The surface this minibinder covered on its target, an Activator of Hsp90 ATPase 1 family protein, was made largely of loops. A stretch rich in arginine, proline and phenylalanine supplied much of it, with neighbouring loops and part of a helix completing the site. Every structure and every verdict on binding here came from computation, with nothing measured at the bench.

The target sequence: MSAAVMVGITLDVEPEEAFRLFTEEVDVWWQRGPKFRFRPRAHGTMKFEPGEGGRLVEIYDEAKGDLYEVGRILVWEPGHRLVFEWRGPNFREGQVTEVELKFKAVDAGTRITLEHRGWETLPQDHPARHGLSDRAFLTMQGGWWEEQLVAMRGKVGREGR

The starting binder, 82 residues long: SEEEIEEIEKDPELARKYLKDYVRPSPAGQAYEFITDKKILQLFVRLAAPDLNGEDESGFTPEEKKLLDKAMAKAYEEYIKQ

In silico complex, binder last:
């Protein structure tokens, strides 16, 4: 069985706006703290550099070039699809995962589905697997993403007013 | 509960387990395993308990926040070497 996380959420906005919120406002909704950010307590700014070949980064000091690169953007289709690479701080060469978001118009707004795949590129004893079986890890990682998507939906409600 | 948190912070091994479980899964979740100072662990346990994502630091002095920042930076450097 492939090592993939699958979660989803519905936002009450059109697909192009859902895409914009996910990308352009990532620092607003991506939760802070050691559970969610890439350098715990470093208080960085999350940013998508738009377009294929751009990056998802967390910036700590732009003048010094001090940032964490989460991964490169592989697909950038506003209102439809976003794919970017994801690597943790101790991933080695050849160890990379992918996050894919799909945005689909539905009666209530936009259904966003998220797939986080490629965890099989990491050995099961890799520190980023947290000592868990594949199933337990994917379940916990799914909960992690679900918390993030719920946080985004809450931020849209307040700001989308 | 407050009683449960006080019990956890008295024992460094319970504190490390609690923090590890709190941040799992996360991009840098196991970095807490490299914190050795008991007082620093107590501060992290109290931070995690009232705020699952670590955003509410209103109960900490500026000095305590600086200690947490320094301790985590050192632990993170050790973690990324794994």
């Amino acid at each position: 069985m492939s090592a993939a996380v699958m979660v989803g959420i519905t936002l009450d906005v059109e697909p192009e706006e859902a895409f914009r919120l996910f990308t352009e406002e990532v620092d607003v909704w991506w939760q802070r703290g050691p559970k969610f950010r890439f350098r715990p307590r470093a208080h960085g700014t999350m940013k998508f550099e738009p377009g294929e070949g751009g990056r998802l980064v967390e910036i700590y000091d732009e003048a010094k070039g001090d940032l964490y690169e989460v991964g490169r953007i592989l697909v950038w289709e506003p209102g439809h699809r976003l794919v970017f690479e994801w690597r943790g701080p101790n991933f080695r060469e050849g160890q990379v995962t992918e996050v894919e978001l799909k945005f689909k118009a539905v009666d209530a707004g936009t259904r966003i589905t998220l797939e986080h795949r490629g965890w099989e590129t990491l050995p099961q004893d890799h520190p980023a697997r947290h000592g868990l079986s594949d199933r337990a890890f994917l379940t916990m990682q799914g909960g992690w993403w679900e918390e993030q998507l719920v946080a985004m939906r809450g931020k849209v409600g307040r700001e989308g007013r | 509960s407050e009683e449960e948190i006080e019990e956890i912070e008295k024992d460094p091994e319970l504190a490390r387990k609690y923090l590890k479980d709190y941040v799992r899964p996360s991009p840098a979740g196991q970095a807490y395993e490299f914190i050795t100072d008991k007082k620093i662990l107590q501060l992290f346990v109290r931070l995690a308990a009232p705020d699952l994502n670590g955003e509410d630091e209103s109960g900490f002095t500026p000095e305590e926040k600086k200690l947490l920042d320094k301790a985590m930076a050192k632990a993170y450097e050790e973690y990324i070497k794994q």

The binder met this surface mainly in two places. Its loop from Arg24 to Ala28 lay against target residues including Lys35, Phe38 and Met140, while its last helix ran past the target's Arg41, Pro40 and Pro89. Each mutant was built on the current lead, the best design up to that point.

## Tyrosine at 23

With tyrosine in place of Val23, at the end of the binder's second helix, predicted affinity for the target rose sharply. Valine had rested against the target's Pro34 alone. Tyrosine kept that contact and reached Lys35 too, probably because its broad ring could cover both the proline and the hydrocarbon stem of the lysine. Elsewhere, the binder's Tyr76 picked up contact with the target's Phe38. This mutant became the current lead.

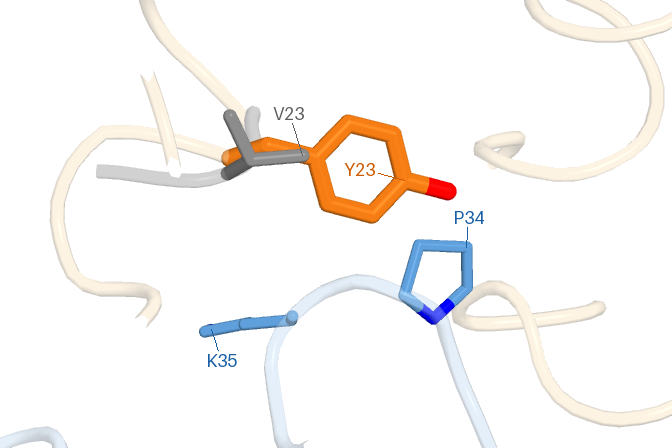
Tyrosine (orange) in place of the binder's Val23 (gray), with the target's Pro34 and Lys35 in blue. Here and below, any dashes link polar atoms that lie close in one sampled model; some don't hold up in repeat predictions, and the text doesn't count them.

## Lysine at 24

Once lysine stood in place of Arg24 in the binder's loop, the modelled interaction was preserved at about the same strength. Lysine still lay against the target's His130 and Met140, though it missed Leu132, and the binder's Tyr76 lost its packing against Phe38. One long, positively charged side chain apparently served as well as the other. The current lead kept arginine.

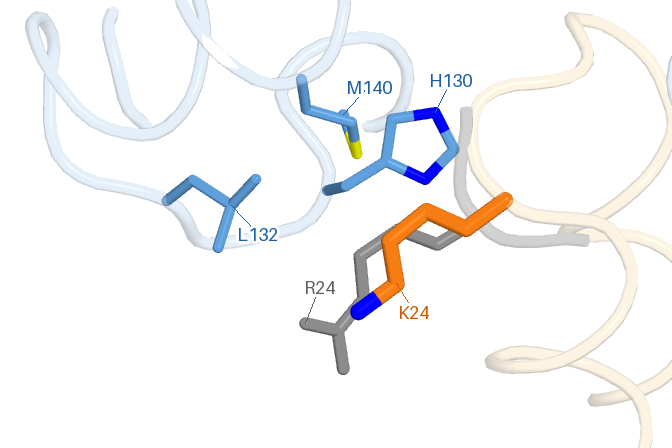
Lysine in place of Arg24, beside the target's His130, Leu132 and Met140.

## Methionine at 28

Computed affinity decreased with methionine in place of the binder's Ala28. The larger loop residue met the target's Pro40, just as alanine had, and found no new partner, while the binder's Tyr76 stopped packing against the target's Phe38. The extra bulk may have nudged its surroundings out of position, and the mutation was dropped.

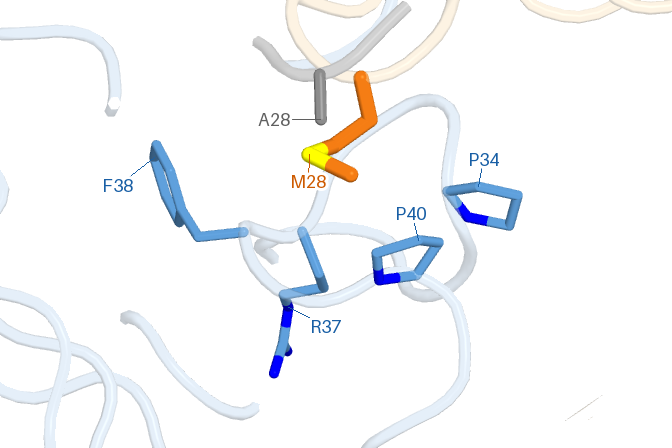
Methionine in place of Ala28, with the target's Pro34, Arg37, Phe38 and Pro40.

## Positions 29, 57 and 76

The mutant with asparagine in place of Gly29, glycine in place of Glu57 and isoleucine in place of Tyr76 bound far worse than the current lead, according to the prediction. It could not be placed reliably on the target, so only the old contacts offered clues. The binder's Glu57 had formed a salt bridge with the target's Arg41. Tyr76 had hydrogen-bonded to the backbone of the target's Phe38 and nestled among Phe38, Arg39, Pro40 and Pro89, while Gly29 had only grazed His130. Any of the mutations could have contributed, and none was kept.

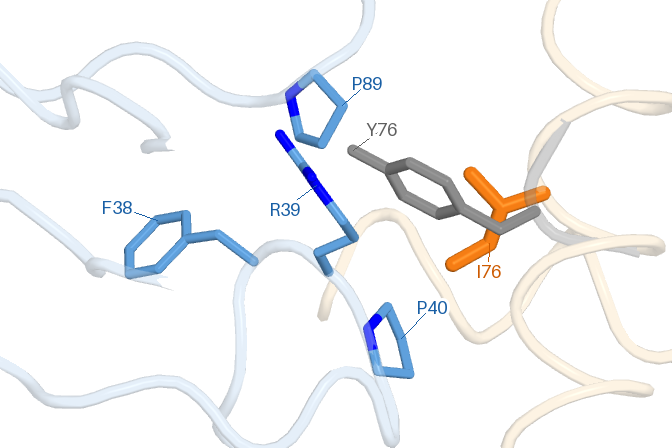
Isoleucine in place of Tyr76, laid onto the earlier design's pose beside the target's Phe38, Arg39, Pro40 and Pro89.

## Tryptophan at 44

A mutant with tryptophan in place of Phe44, in the binder's fourth helix, was expected to bind far less avidly than the current lead. Phenylalanine had leaned on the target's Arg41, but with tryptophan no dependable complex emerged. Both side chains are aromatic, which suggested that the double ring was too large or awkwardly shaped for the space.

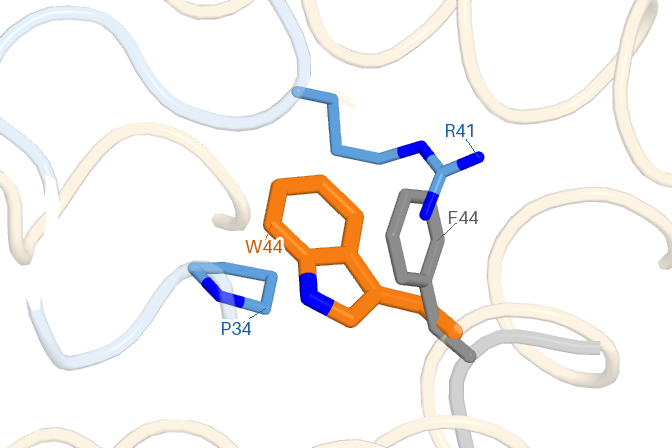
Tryptophan in place of Phe44, overlaid on the earlier design's pose near the target's Pro34 and Arg41.

## Positions 24, 44 and 72

With proline in place of Arg24, asparagine in place of Phe44 and serine in place of Met72, predicted affinity fell steeply, and the binder's position became uncertain. Its Phe44 and Met72 had both pressed against the target's Arg41, and small polar replacements would be poorly suited to burying an arginine's stem. Proline also lacked the reach that had brought Arg24 to the target's His130, Leu132 and Met140. These effects could not be separated, and the mutant was set aside.

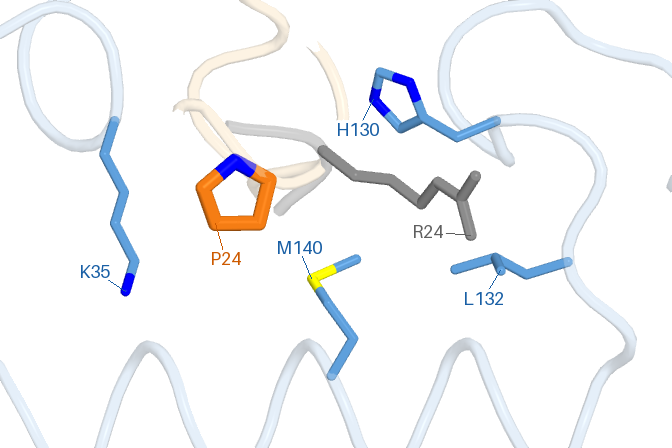
Proline in place of Arg24, with the target's Lys35, His130, Leu132 and Met140.

## Positions 47, 57 and 68

Once the binder carried tyrosine in place of Leu47, proline in place of Glu57 and isoleucine in place of Leu68, the modelled interaction was severely undermined, leaving no trustworthy bound structure. All three original residues had sat by the target's Arg41: Leu47 brushed it, Glu57 paired with its charge and Leu68 rested against it. Disturbing that cradle was a plausible cause, though no single mutation could be blamed.

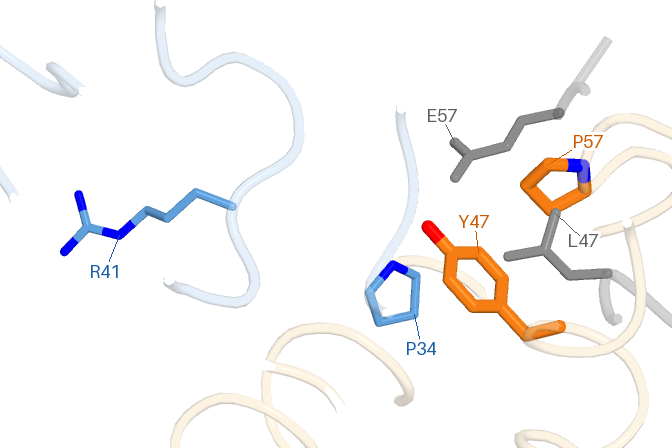
Tyrosine in place of Leu47 and proline in place of Glu57, near the target's Pro34 and Arg41.

## Proline at 69

With proline in place of the binder's Asp69, computed affinity dropped far below that of the current lead. Aspartate had made a salt bridge to the target's Arg41 and a hydrogen bond to His43. Proline could supply neither, and its lack of a backbone amide hydrogen may also have distorted the last helix. Without a convincing model of the complex, both explanations stayed open.

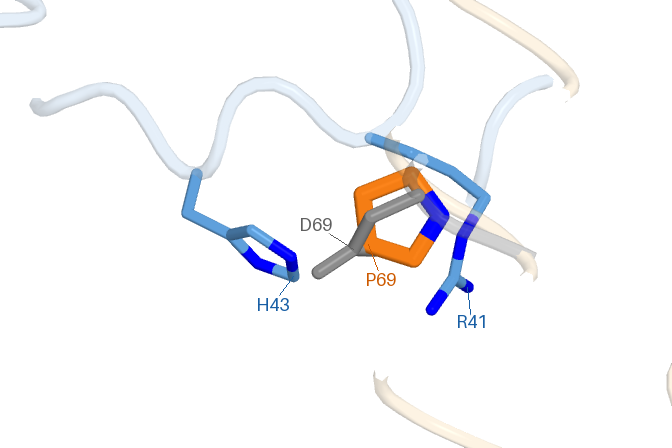
Proline in place of Asp69, laid onto the earlier design's pose by the target's Arg41 and His43.

## Positions 24, 25 and 28

The mutant with lysine in place of Arg24, glycine in place of Pro25 and glycine in place of Ala28 was predicted to bind better than the current lead. Pro25 had lain against the target's Met140 and Trp144, whereas Gly25 used its backbone to hydrogen-bond with His130, Gln141 and Trp144. Lys24 retained only the Met140 contact, and Gly28 merely skimmed the target's Pro40 and its surroundings.

Nearby, the binder's Tyr22 met the target's Lys35, and the backbones of Ser26 and Gly29 gained hydrogen bonds to the target's His130 and Pro34, respectively. A more flexible loop may have brought its main chain closer to the surface. All three mutations went forward in the new current lead.

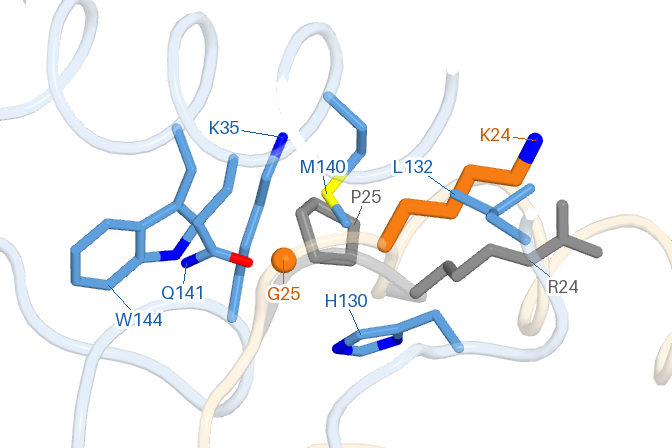
Glycine in place of Pro25 and lysine in place of Arg24, among target residues including His130, Met140, Gln141 and Trp144.

## Alanine at 28

A mutant with alanine back in place of the binder's Gly28 was expected to bind more avidly than the current lead. The restored methyl group settled against the target's Phe38 and Pro40, which glycine had hardly reached. The binder's Gly29 lost its bond to Pro34, but its Glu55 gained hydrogen bonds to the backbone of the target's Arg32 and Gly33, and its Tyr76 again packed against Phe38. Alanine seemed to fill a space too tight for methionine and left empty by glycine. This mutant became the current lead.

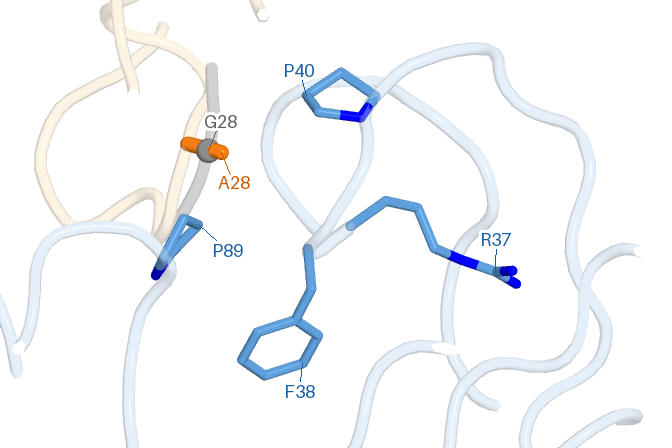
Alanine in place of Gly28, with the target's Arg37, Phe38, Pro40 and Pro89.

## Phenylalanine at 76

With phenylalanine in place of Tyr76 in the binder's last helix, predicted affinity decreased. The ring still touched the target's Arg39, Pro40 and Pro89, but both the hydrogen bond and the packing with Phe38 disappeared. Hydrogen bonds from the binder's Tyr22 and Glu55 went too. The missing hydroxyl had probably helped fix the binder's position against the target backbone, and tyrosine stayed.

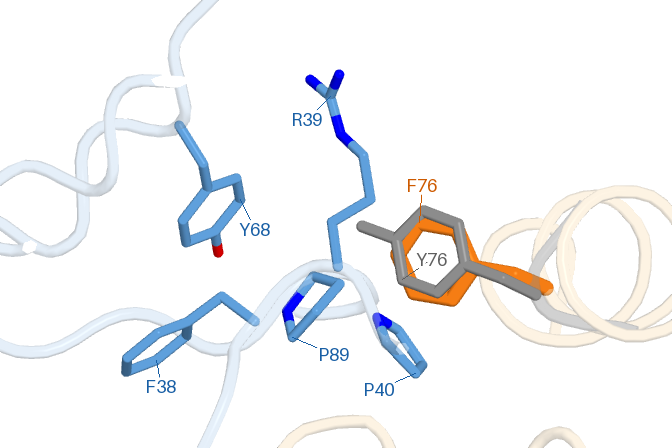
Phenylalanine in place of Tyr76, among target residues including Phe38, Arg39, Pro40 and Pro89.

## Positions 22, 26 and 80

Once the binder had phenylalanine in place of Tyr22, glycine in place of Ser26 and tryptophan in place of Ile80, the modelled interaction was greatly weakened, with no reliable docking arrangement. Tyr22 had engaged the target's Lys35, Ser26 had hydrogen-bonded to the backbone of Pro34 and Lys35, and Ile80 had sat on Pro89. Losing the serine hydroxyl or crowding Pro89 might have been responsible, but the mutations were not tested separately.

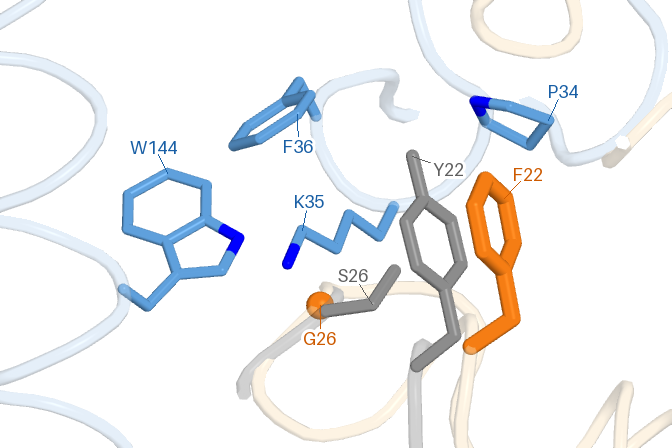
Glycine in place of Ser26 and phenylalanine in place of Tyr22, with the target's Pro34, Lys35, Phe36 and Trp144.

## Histidine at 23

With histidine in place of the binder's Tyr23, computed affinity was roughly maintained. Histidine covered the target's Pro34 and Lys35 as tyrosine had. That suggested the advantage over valine came from a flat ring with enough reach, with little need for the hydroxyl. The current lead retained tyrosine.

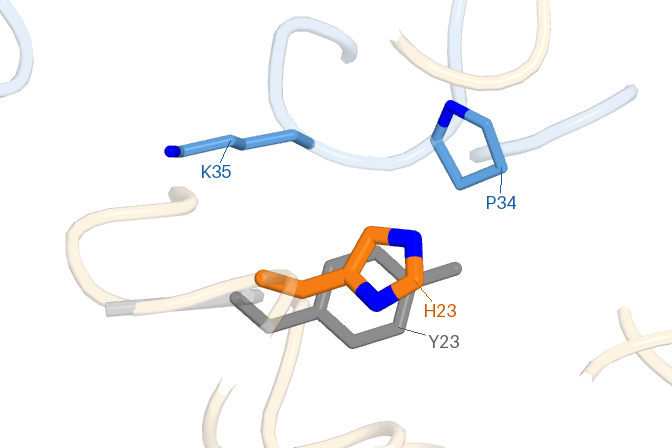
Histidine in place of Tyr23, beside the target's Pro34 and Lys35.

## Tyrosine at 27

The mutant with tyrosine in place of Pro27 in the binder's loop bound far worse than the current lead, according to the prediction. Proline had fitted among the target's aromatic Phe36, Phe38 and Trp144. Tyrosine kept only Phe38 of these and extended to Trp86, Gly88, Pro89 and Ala128, hydrogen-bonding to Trp86. Meanwhile, the binder's Tyr22 and Ser26 lost hydrogen bonds to the target's Lys35. The new contacts apparently could not make up for unseating the loop.

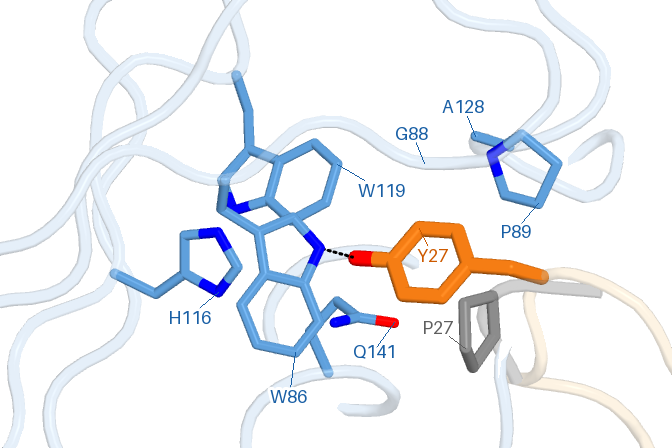
Tyrosine in place of Pro27, among target residues including Trp86, Gly88, Pro89 and Ala128.

## Alanine at 24

A mutant with alanine in place of the binder's Lys24 was expected to bind much less avidly than the current lead. Alanine still touched the target's Met140, so the local contacts did not explain the drop. Farther off, the binder's Tyr22, Glu55 and Tyr76 each lost an interaction. Since arginine and lysine had fared alike, length or positive charge may have mattered here.

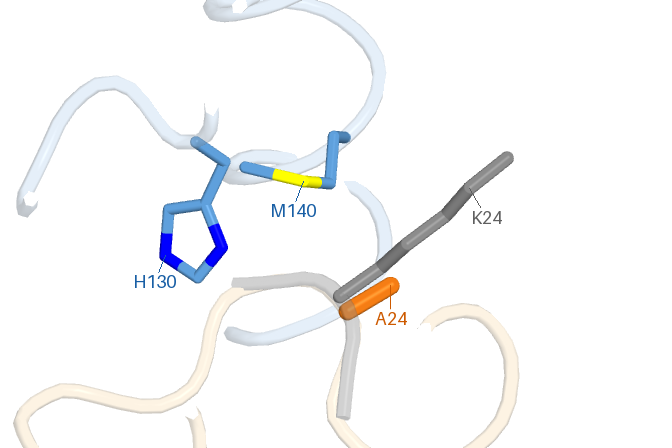
Alanine in place of Lys24, with the target's His130 and Met140.

## Phenylalanine at 72

With phenylalanine in place of Met72 in the binder's last helix, predicted affinity declined. The ring kept methionine's contacts with the target's Pro40 and Arg41 and added Pro34, and the binder's Glu55 gained a salt bridge to the target's Lys155. However, the binder's Phe44 came off Arg41 and its Ala28 off Phe38. A rigid ring probably displaced neighbours that flexible methionine had accommodated.

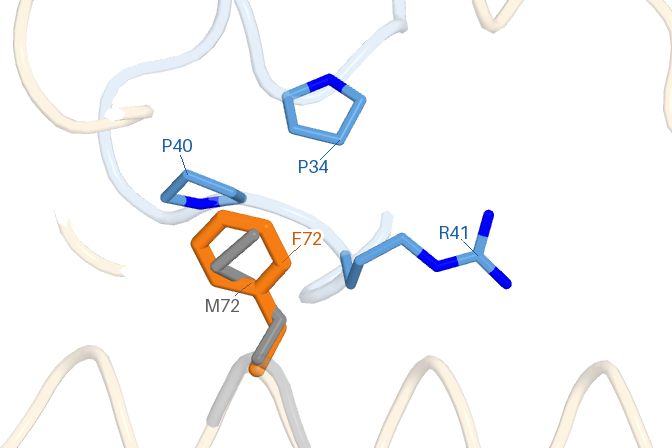
Phenylalanine in place of Met72, beside the target's Pro34, Pro40 and Arg41.

## Positions 23, 76 and 80

Once the binder carried phenylalanine in place of Tyr23 and valine in place of both Tyr76 and Ile80, the modelled interaction was badly undermined, and no credible complex was found. Position 23 still had a ring to offer the target's Pro34 and Lys35. The valines, however, shortened side chains that had met the target's Pro89 and removed the hydroxyl that had bonded to Phe38. That fitted the earlier sensitivity of Tyr76, without isolating it as the cause.

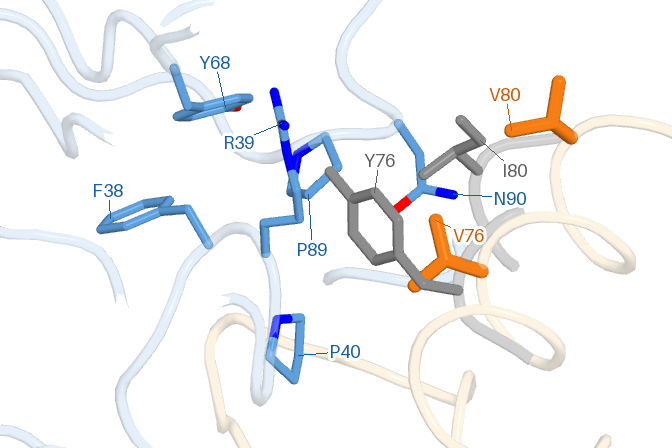
Valine in place of Tyr76 and Ile80, overlaid on the earlier design's pose near target residues including Phe38, Pro40, Pro89 and Asn90.

## What this target wants

The best design overall was the mutant that restored Ala28. It differed from the start by tyrosine in place of Val23, lysine in place of Arg24 and glycine in place of Pro25. Its interface was confidently modelled, and its predicted binding was far better than that of the starting binder.

Its sequence: SEEEIEEIEKDPELARKYLKDYYKGSPAGQAYEFITDKKILQLFVRLAAPDLNGEDESGFTPEEKKLLDKAMAKAYEEYIKQ

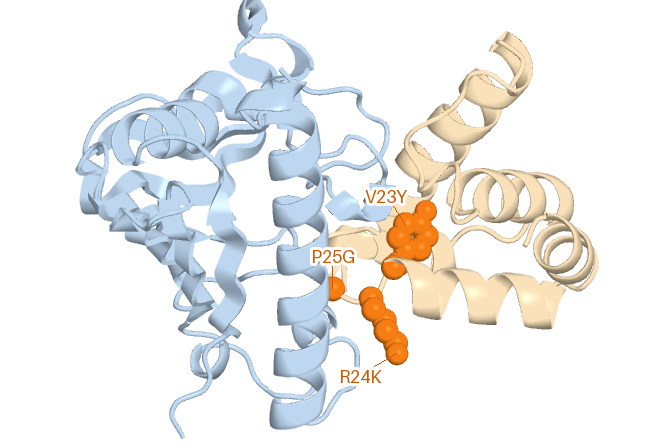
The whole final complex, with the target pale blue, the binder pale orange and the side chains that differ from the start as orange spheres.

In and around the binder's loop, the predictions favored a flat ring at 23 over the target's Pro34 and Lys35, a long positive side chain at 24, compact proline at 27 and alanine at 28. Glycine at 25 and serine at 26 supplied hydrogen bonds in the best design, though neither was tested alone.

On the binder's last helix, they favored tyrosine at 76, with its hydroxyl on the backbone of the target's Phe38. They also favored keeping the target's Arg41 surrounded by the binder's acidic Glu57 and Asp69 and its hydrophobic Phe44, Leu68 and Met72, with the clearest evidence at 44, 69 and 72. They disfavored proline at 69, alanine at 24 and extra bulk at 27, 28, 44 or 72, even where the larger side chain touched more of the target.